Scientist: The target is a bacterial four helix bundle protein: MTPISSHRELFVWQKSMNLAEHIYGLVARFPRHEQYALISQMSRATVSVPANIAEGYYRTTPREYSRFLAIAQGSLMELETLLSLANRFRYVDDATAAPAFALITEISKMLTSLRKNLPS

The starting design is a minibinder of 93 residues: MSKREKMIKRLEKLAERAKKQPKKAKNKLSSDLNILETFKKALRLIEILFNINRALRALDNATDEEAEGLIKSASKAADDIAAYLDELEAEDQ

Modelled complex:
Amino acid sequence: MTPISSHRELFVWQKSMNLAEHIYGLVARFPRHEQYALISQMSRATVSVPANIAEGYYRTTPREYSRFLAIAQGSLMELETLLSLANRFRYVDDATAAPAFALITEISKMLTSLRKNLPS
Amino acid sequence: MSKREKMIKRLEKLAERAKKQPKKAKNKLSSDLNILETFKKALRLIEILFNINRALRALDNATDEEAEGLIKSASKAADDIAAYLDELEAEDQ
């Protein structure tokens, strides 16, 4: 049980860091008037994902860990909405956004799986 | 206190310092801050926090034989992390 959970936790964290680096590259090209809007909001949402995974990784009860993972998942869904808005505003085209949306979906499924495997 | 217990306490304190850094940056007026530089800094702090927590979990789970090597690795990493956090905290002065 522990080896499988530990590998999945590392993998999802690494994927969330990869997503954050990708989002960084995207928002760096957004118009300046979005600095305190989409740029700030997407930056906060995307860093919240790996931050909460990292925070829950040590010395938390299963209930506390599940709560950190739930916060990460909520931030991921917020990021998805913000990326969709950025795409509608044409700050990012479909081809450029697609890899980020795919990562979001993959990480969401991994967080769901981790949470289902936690004892209540 | 054993060497392992001392290292665990040191790492726990470093983790708390790392978690406080984004809050301190947020409290400073952002008119002079580049949001993207703040973003890069946050990612580095998250990586530091995750690596600290990996070391803590490893130390908690280690046999006495495994612990000495883990303590040596953790001590080097802790020195580097402390130096980085000192730099960030000096910038906030």

Where do the two meet?

Colleague: The structures are computed, and each mutation's effect is inferred from how a model rates the interface, with nothing measured. The binder's second helix lies along a largely hydrophobic stretch of the target that includes Trp13, Met17, Tyr24, Val47, Ala54 and Tyr57. Its first helix reaches the target's Glu55, Arg59 and Tyr36.

Scientist: With the start as the incumbent, take I46M. The binder's Ile46, in the second helix, sits against the target's Trp13, Val47, Pro50 and Ala51. How does methionine fare?

Colleague: It is strongly disfavored by the calculation. The candidate has no reliable placement on the target, so its contacts can't be read. Isoleucine's compact, branched shape probably fits this patch better than a longer, more flexible chain does.

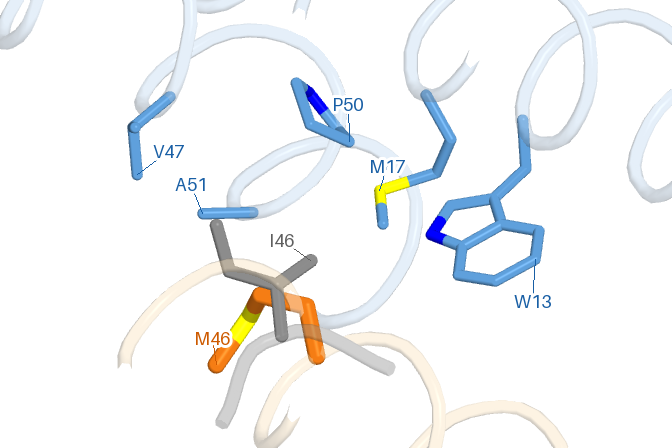
I46M, with the old side chain in gray, the new one in orange, and target residues Trp13, Met17, Val47, Pro50 and Ala51 in blue. In every panel, a dashed line is a polar contact in that particular model; the text counts only contacts that most of the models share.

Scientist: In the binder's first helix, Ser30 makes a backbone hydrogen bond to the target's Tyr36. What does S30M do?

Colleague: The calculation is indifferent, so the incumbent stays. Methionine finds no lasting contact with the target, which suggests that the hydrogen bond contributes little.

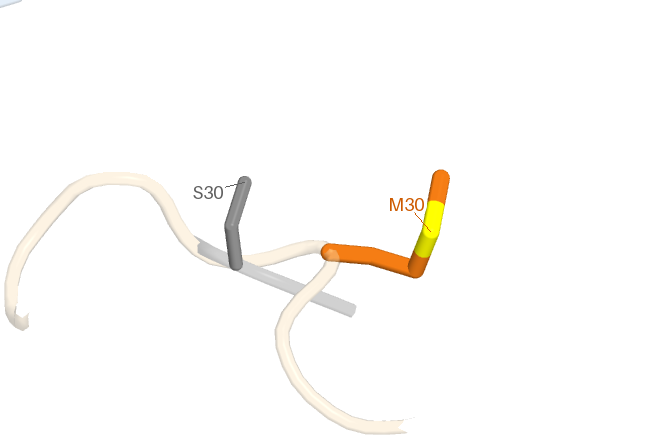
S30M, with the old binder laid onto the new pose and no target residue near enough to draw.

Scientist: Lys19, in the same helix, rests against the target's Glu55 and forms a salt bridge with it. What about K19L?

Colleague: The calculation heavily disfavors it, and no dependable pose emerges. Leucine keeps some hydrocarbon bulk but has no positive charge to offer the glutamate, which is a likely cause.

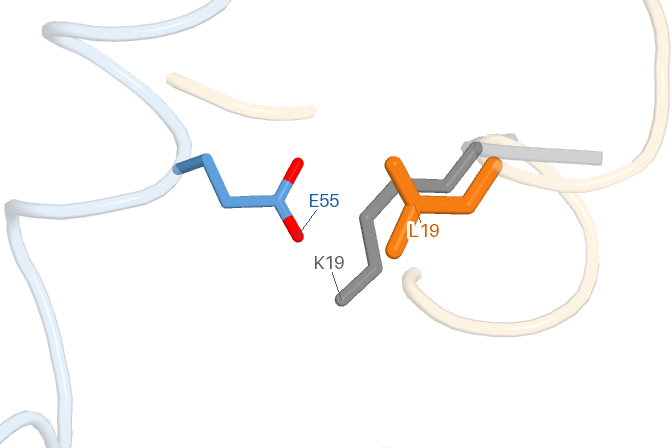
K19L beside target Glu55, with the variant laid onto the earlier design's pose.

Scientist: The binder's Arg57, in the second helix, forms a salt bridge with target Glu9. It also leans on target Tyr57 and hydrogen bonds to its backbone. How does R57Y compare?

Colleague: It is disfavored by a wide margin, and the model can't place the binder with confidence. Arginine combines reach, charge and hydrogen bond donors, and a neutral, rigid ring probably can't serve both partners.

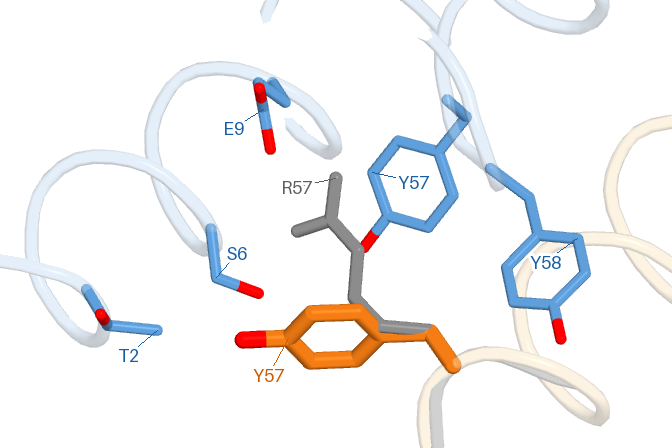
R57Y laid onto the earlier design's pose, near target residues including Glu9, Tyr57 and Tyr58.

Scientist: Leu33, in the loop between those binder helices, only grazes the target's Gln35. What happens with L33P?

Colleague: The calculation favors it, and this candidate becomes the incumbent. Proline has no persistent target contact, so contacts don't explain the gain. Its ring restricts the backbone and may steady the loop in a useful shape.

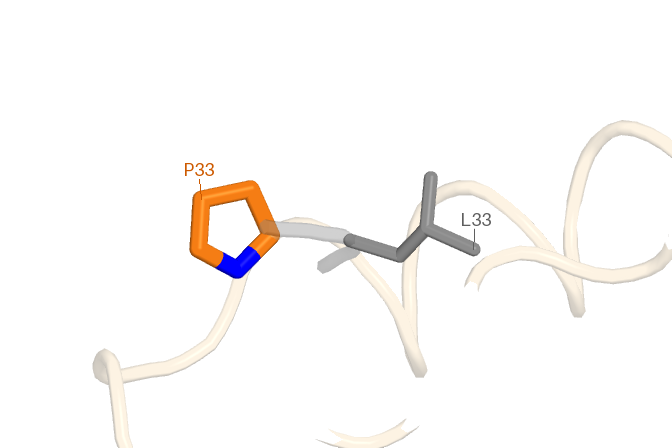
L33P, with the old binder laid onto the new pose and no target residue within drawing range.

Scientist: With Pro33 carried forward, consider I8V. Ile8, in the binder's first helix, just brushes the target's Tyr58.

Colleague: That comes out about level and isn't kept. Valine brushes Tyr58 too, so trimming one carbon at so marginal a contact seems unimportant.

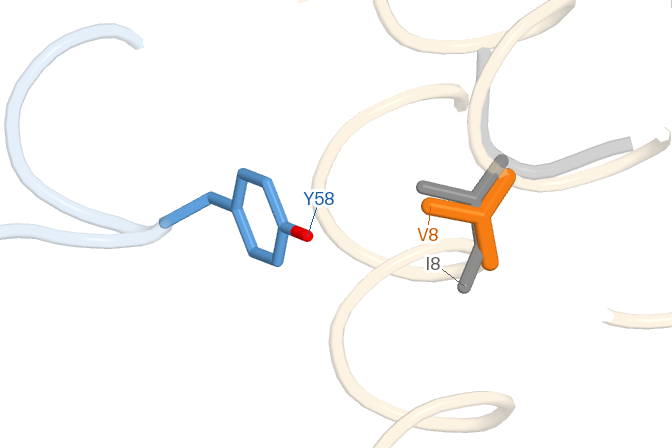
I8V next to target Tyr58.

Scientist: And K28L? The binder's Lys28, late in the first helix, has no regular partner on the target.

Colleague: It is neither favored nor disfavored, and lysine stays. Leucine finds no partner either, so the interface probably takes little notice of the lost charge.

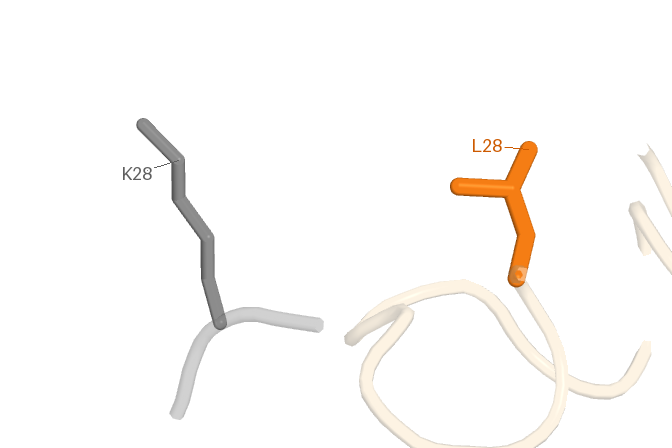
K28L, with the old binder laid onto the new pose and no target residue close enough to show.

Scientist: Leu43, in the binder's second helix, nestles against the target's Met17, Ala20 and Val47. What comes of L43S?

Colleague: The calculation strongly disfavors that mutation. Serine only skims Met17 and Val47 and loses Ala20. A small polar group presumably leaves this hydrophobic patch poorly covered.

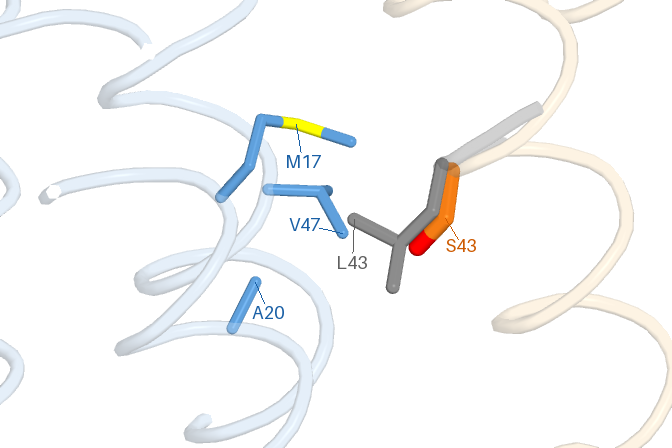
L43S among target Met17, Ala20 and Val47.

Scientist: What if that leucine, with those same partners, is changed by L43V?

Colleague: Valine is disfavored too, though less severely. Like serine, it hardly reaches Met17 and Val47. Together the two suggest that hydrophobic character helps, but that leucine's length is needed as well.

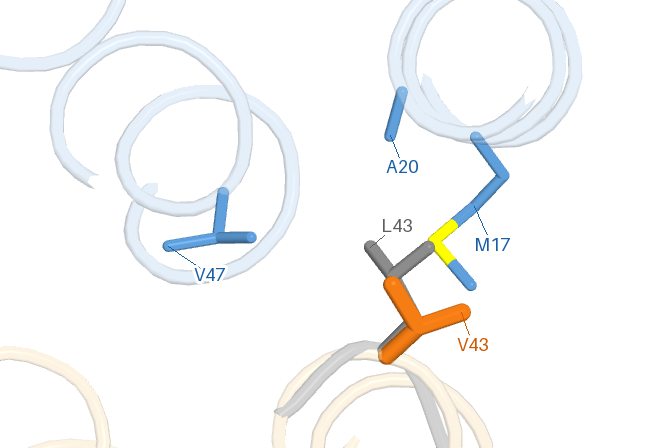
L43V with target Met17, Ala20 and Val47.

Scientist: Back at the binder's Ile46, against target Trp13, Val47, Pro50 and Ala51, how is I46H judged?

Colleague: It is sharply disfavored, with no trustworthy pose. Histidine is flat and polar, but hydrophobic methionine also fares badly, so the preference appears to involve isoleucine's shape as well as its hydrophobicity.

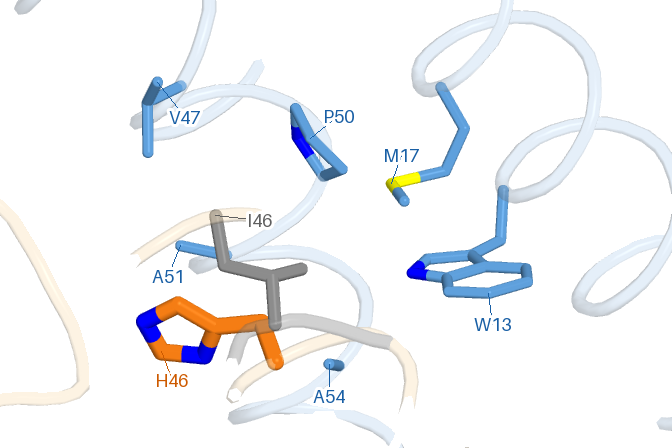
I46H amid target residues including Trp13, Val47, Pro50 and Ala51.

Scientist: In this incumbent, the binder's Lys19 still lies against target Glu55, though without a clear salt bridge. What does K19N give?

Colleague: A candidate that the calculation greatly disfavors and can't dock with any certainty. Asparagine is polar but short and neutral, so polarity alone seems not to replace lysine.

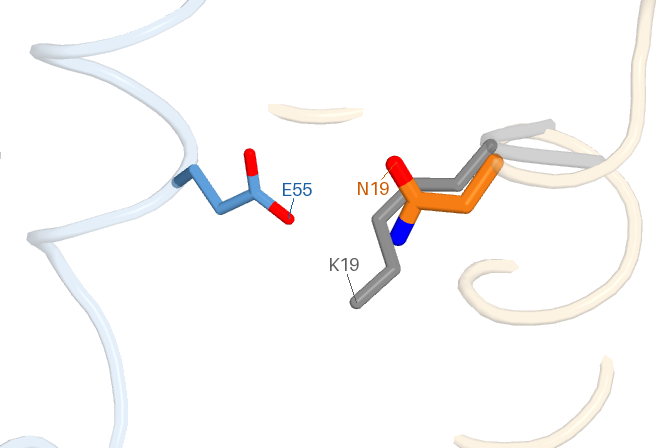
K19N near target Glu55, with the variant laid onto the earlier design's pose.

Scientist: Ser31, in the binder's loop, makes no consistent target contact. Does S31T matter?

Colleague: The calculation has no real preference, so serine remains. Threonine lightly touches the target's Tyr36, apparently too little to count.

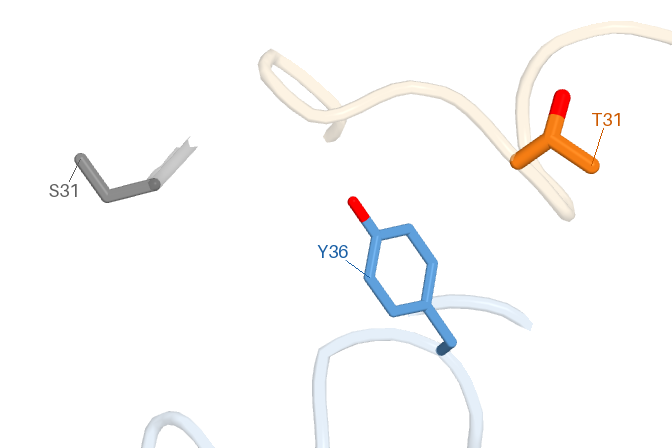
S31T near target Tyr36, with the old binder laid onto the new pose.

Scientist: What about K19Y, which puts a ring where the binder's lysine meets target Glu55?

Colleague: That is strongly disfavored. Tyrosine makes only glancing contact with Glu55. Elsewhere, binder Glu12 loses a hydrogen bond to target Tyr58, and binder Asp60 loses its salt bridge to target Arg59. Like leucine and asparagine, tyrosine lacks the positive charge, and its bulk may also shift the binder.

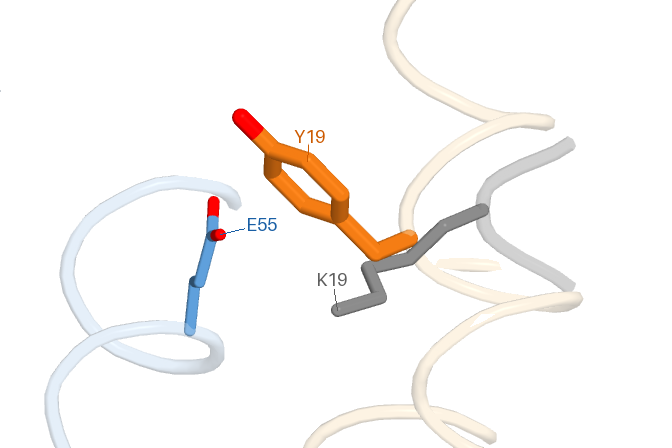
K19Y beside target Glu55.

Scientist: Pro22 sits within the binder's first helix, with no stable target contact. How does P22I do?

Colleague: It is favored by the calculation and joins Pro33 in the incumbent. Isoleucine itself only grazes the target's Ala51, but binder Lys26 gains a backbone hydrogen bond to target Arg44, and binder Leu29 settles against target Val47. Proline lacks the amide hydrogen that a helix uses for its internal bonds, so replacing it may let this helix lie better along the target.

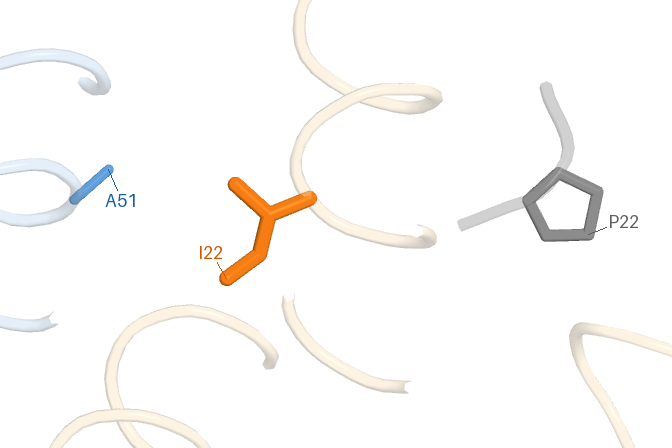
P22I near target Ala51, with the old binder laid onto the new pose.

Scientist: On that background, binder Lys19 still rests on target Glu55. What is the verdict on K19R?

Colleague: Roughly a tie, and lysine is retained. Arginine lies against Glu55 and forms a salt bridge with it. Since leucine, asparagine and tyrosine all fare much worse, a long, positively charged side chain looks like the requirement.

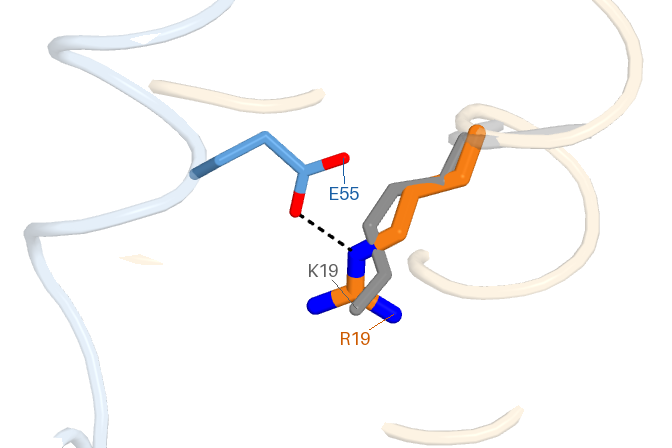
K19R alongside target Glu55.

Scientist: Phe50, in the binder's second helix, contacts the target's Leu10, Trp13, Ala54 and Tyr57. And with F50W?

Colleague: The calculation rates the two alike, so phenylalanine stays. Tryptophan keeps those partners and adds target Glu9. There seems to be room for a larger ring, but no reward for it.

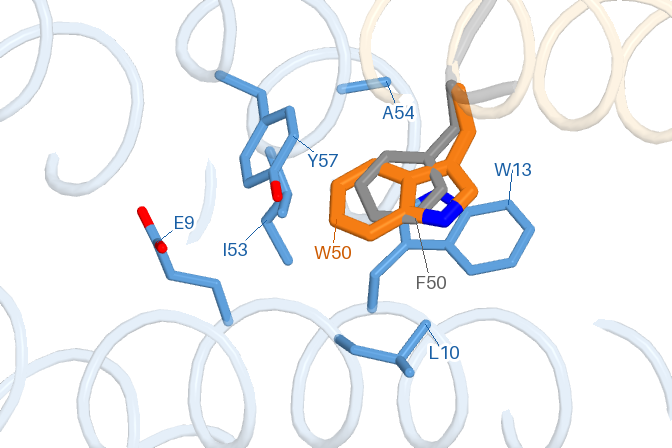
F50W among target residues including Glu9, Leu10, Trp13, Ala54 and Tyr57.

Scientist: The binder's loop residue Asp32 has faint contact with target Gln35 and Tyr36. What follows from D32P?

Colleague: No appreciable change, and the incumbent holds. Proline sits more closely against both residues, and binder Ser30 gains a hydrogen bond to target Arg44, but binder Leu43 loses its packing against target Val47. The gains and the loss may cancel.

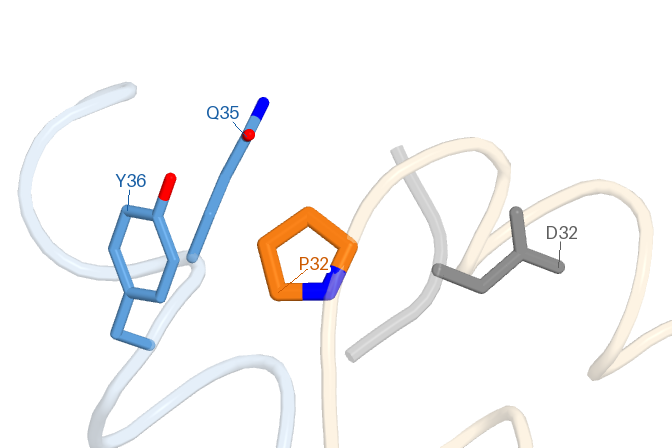
D32P with target Gln35 and Tyr36.

Scientist: Asn27, in the binder's first helix, hydrogen bonds to the target's Arg44. How about N27E?

Colleague: It is neither favored nor disfavored, and isn't adopted. Glutamate might be expected to pair with arginine, yet it makes no sustained target contact, and binder Leu43 again slips off target Val47. The contacts don't explain why those losses cost so little.

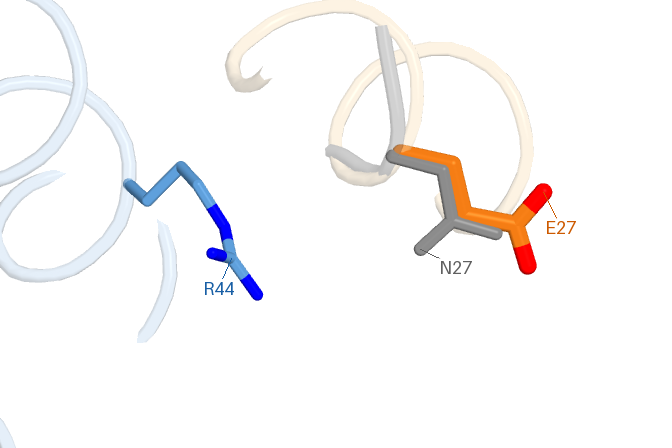
N27E near target Arg44.

Scientist: And D32S, at the binder aspartate that skims target Gln35 and Tyr36?

Colleague: The calculation sees little difference, so aspartate stays. Serine skims the same pair, while binder Ser30 gains a hydrogen bond to target Arg44. With aspartate, proline and serine all comparable, this position appears permissive.

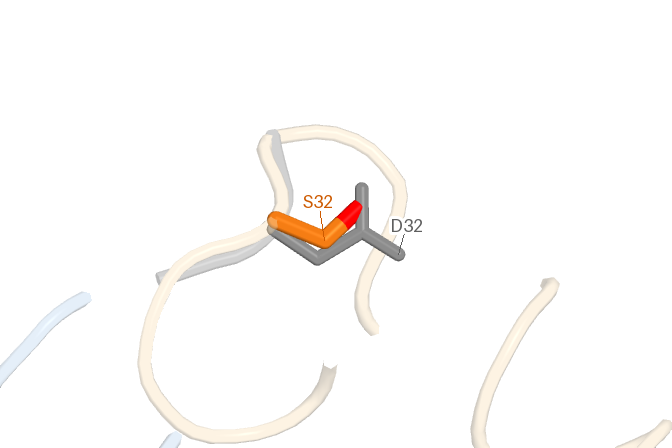
D32S, with no target residue near enough to be drawn.

Scientist: Which candidate is best overall?

Colleague: The one carrying P22I/L33P, which the calculation strongly favors over the start and models with a confident interface: MSKREKMIKRLEKLAERAKKQIKKAKNKLSSDPNILETFKKALRLIEILFNINRALRALDNATDEEAEGLIKSASKAADDIAAYLDELEAEDQ

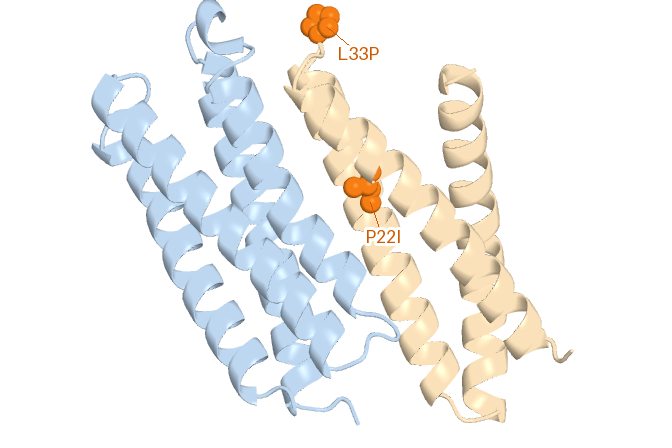
The whole final complex, with the target in pale blue, the binder in pale orange and the P22I/L33P side chains as orange spheres.

Scientist: So what does this target want from a binder?

Colleague: The predictions favor a closely fitted hydrophobic face on the binder's second helix. That means isoleucine at 46 against target Trp13, Val47, Pro50 and Ala51, leucine at 43 reaching target Met17 and Ala20, and either phenylalanine or tryptophan at 50. The binder's Ile35, Leu36 and Phe39 extend that face in the model, though no mutation tests them.

Around it, they favor long, positive binder side chains: lysine or arginine at 19 beside target Glu55, and arginine at 57 between target Glu9 and Tyr57. They also prefer isoleucine to proline at helical position 22 and proline to leucine at loop position 33, probably through backbone shape. Binder positions 8, 27, 28, 30, 31 and 32 tolerate the mutations tried, with no clear gain. For predicted binding, the things to avoid are a shorter side chain at 43, methionine or histidine at 46, a neutral residue at 19 and tyrosine at 57.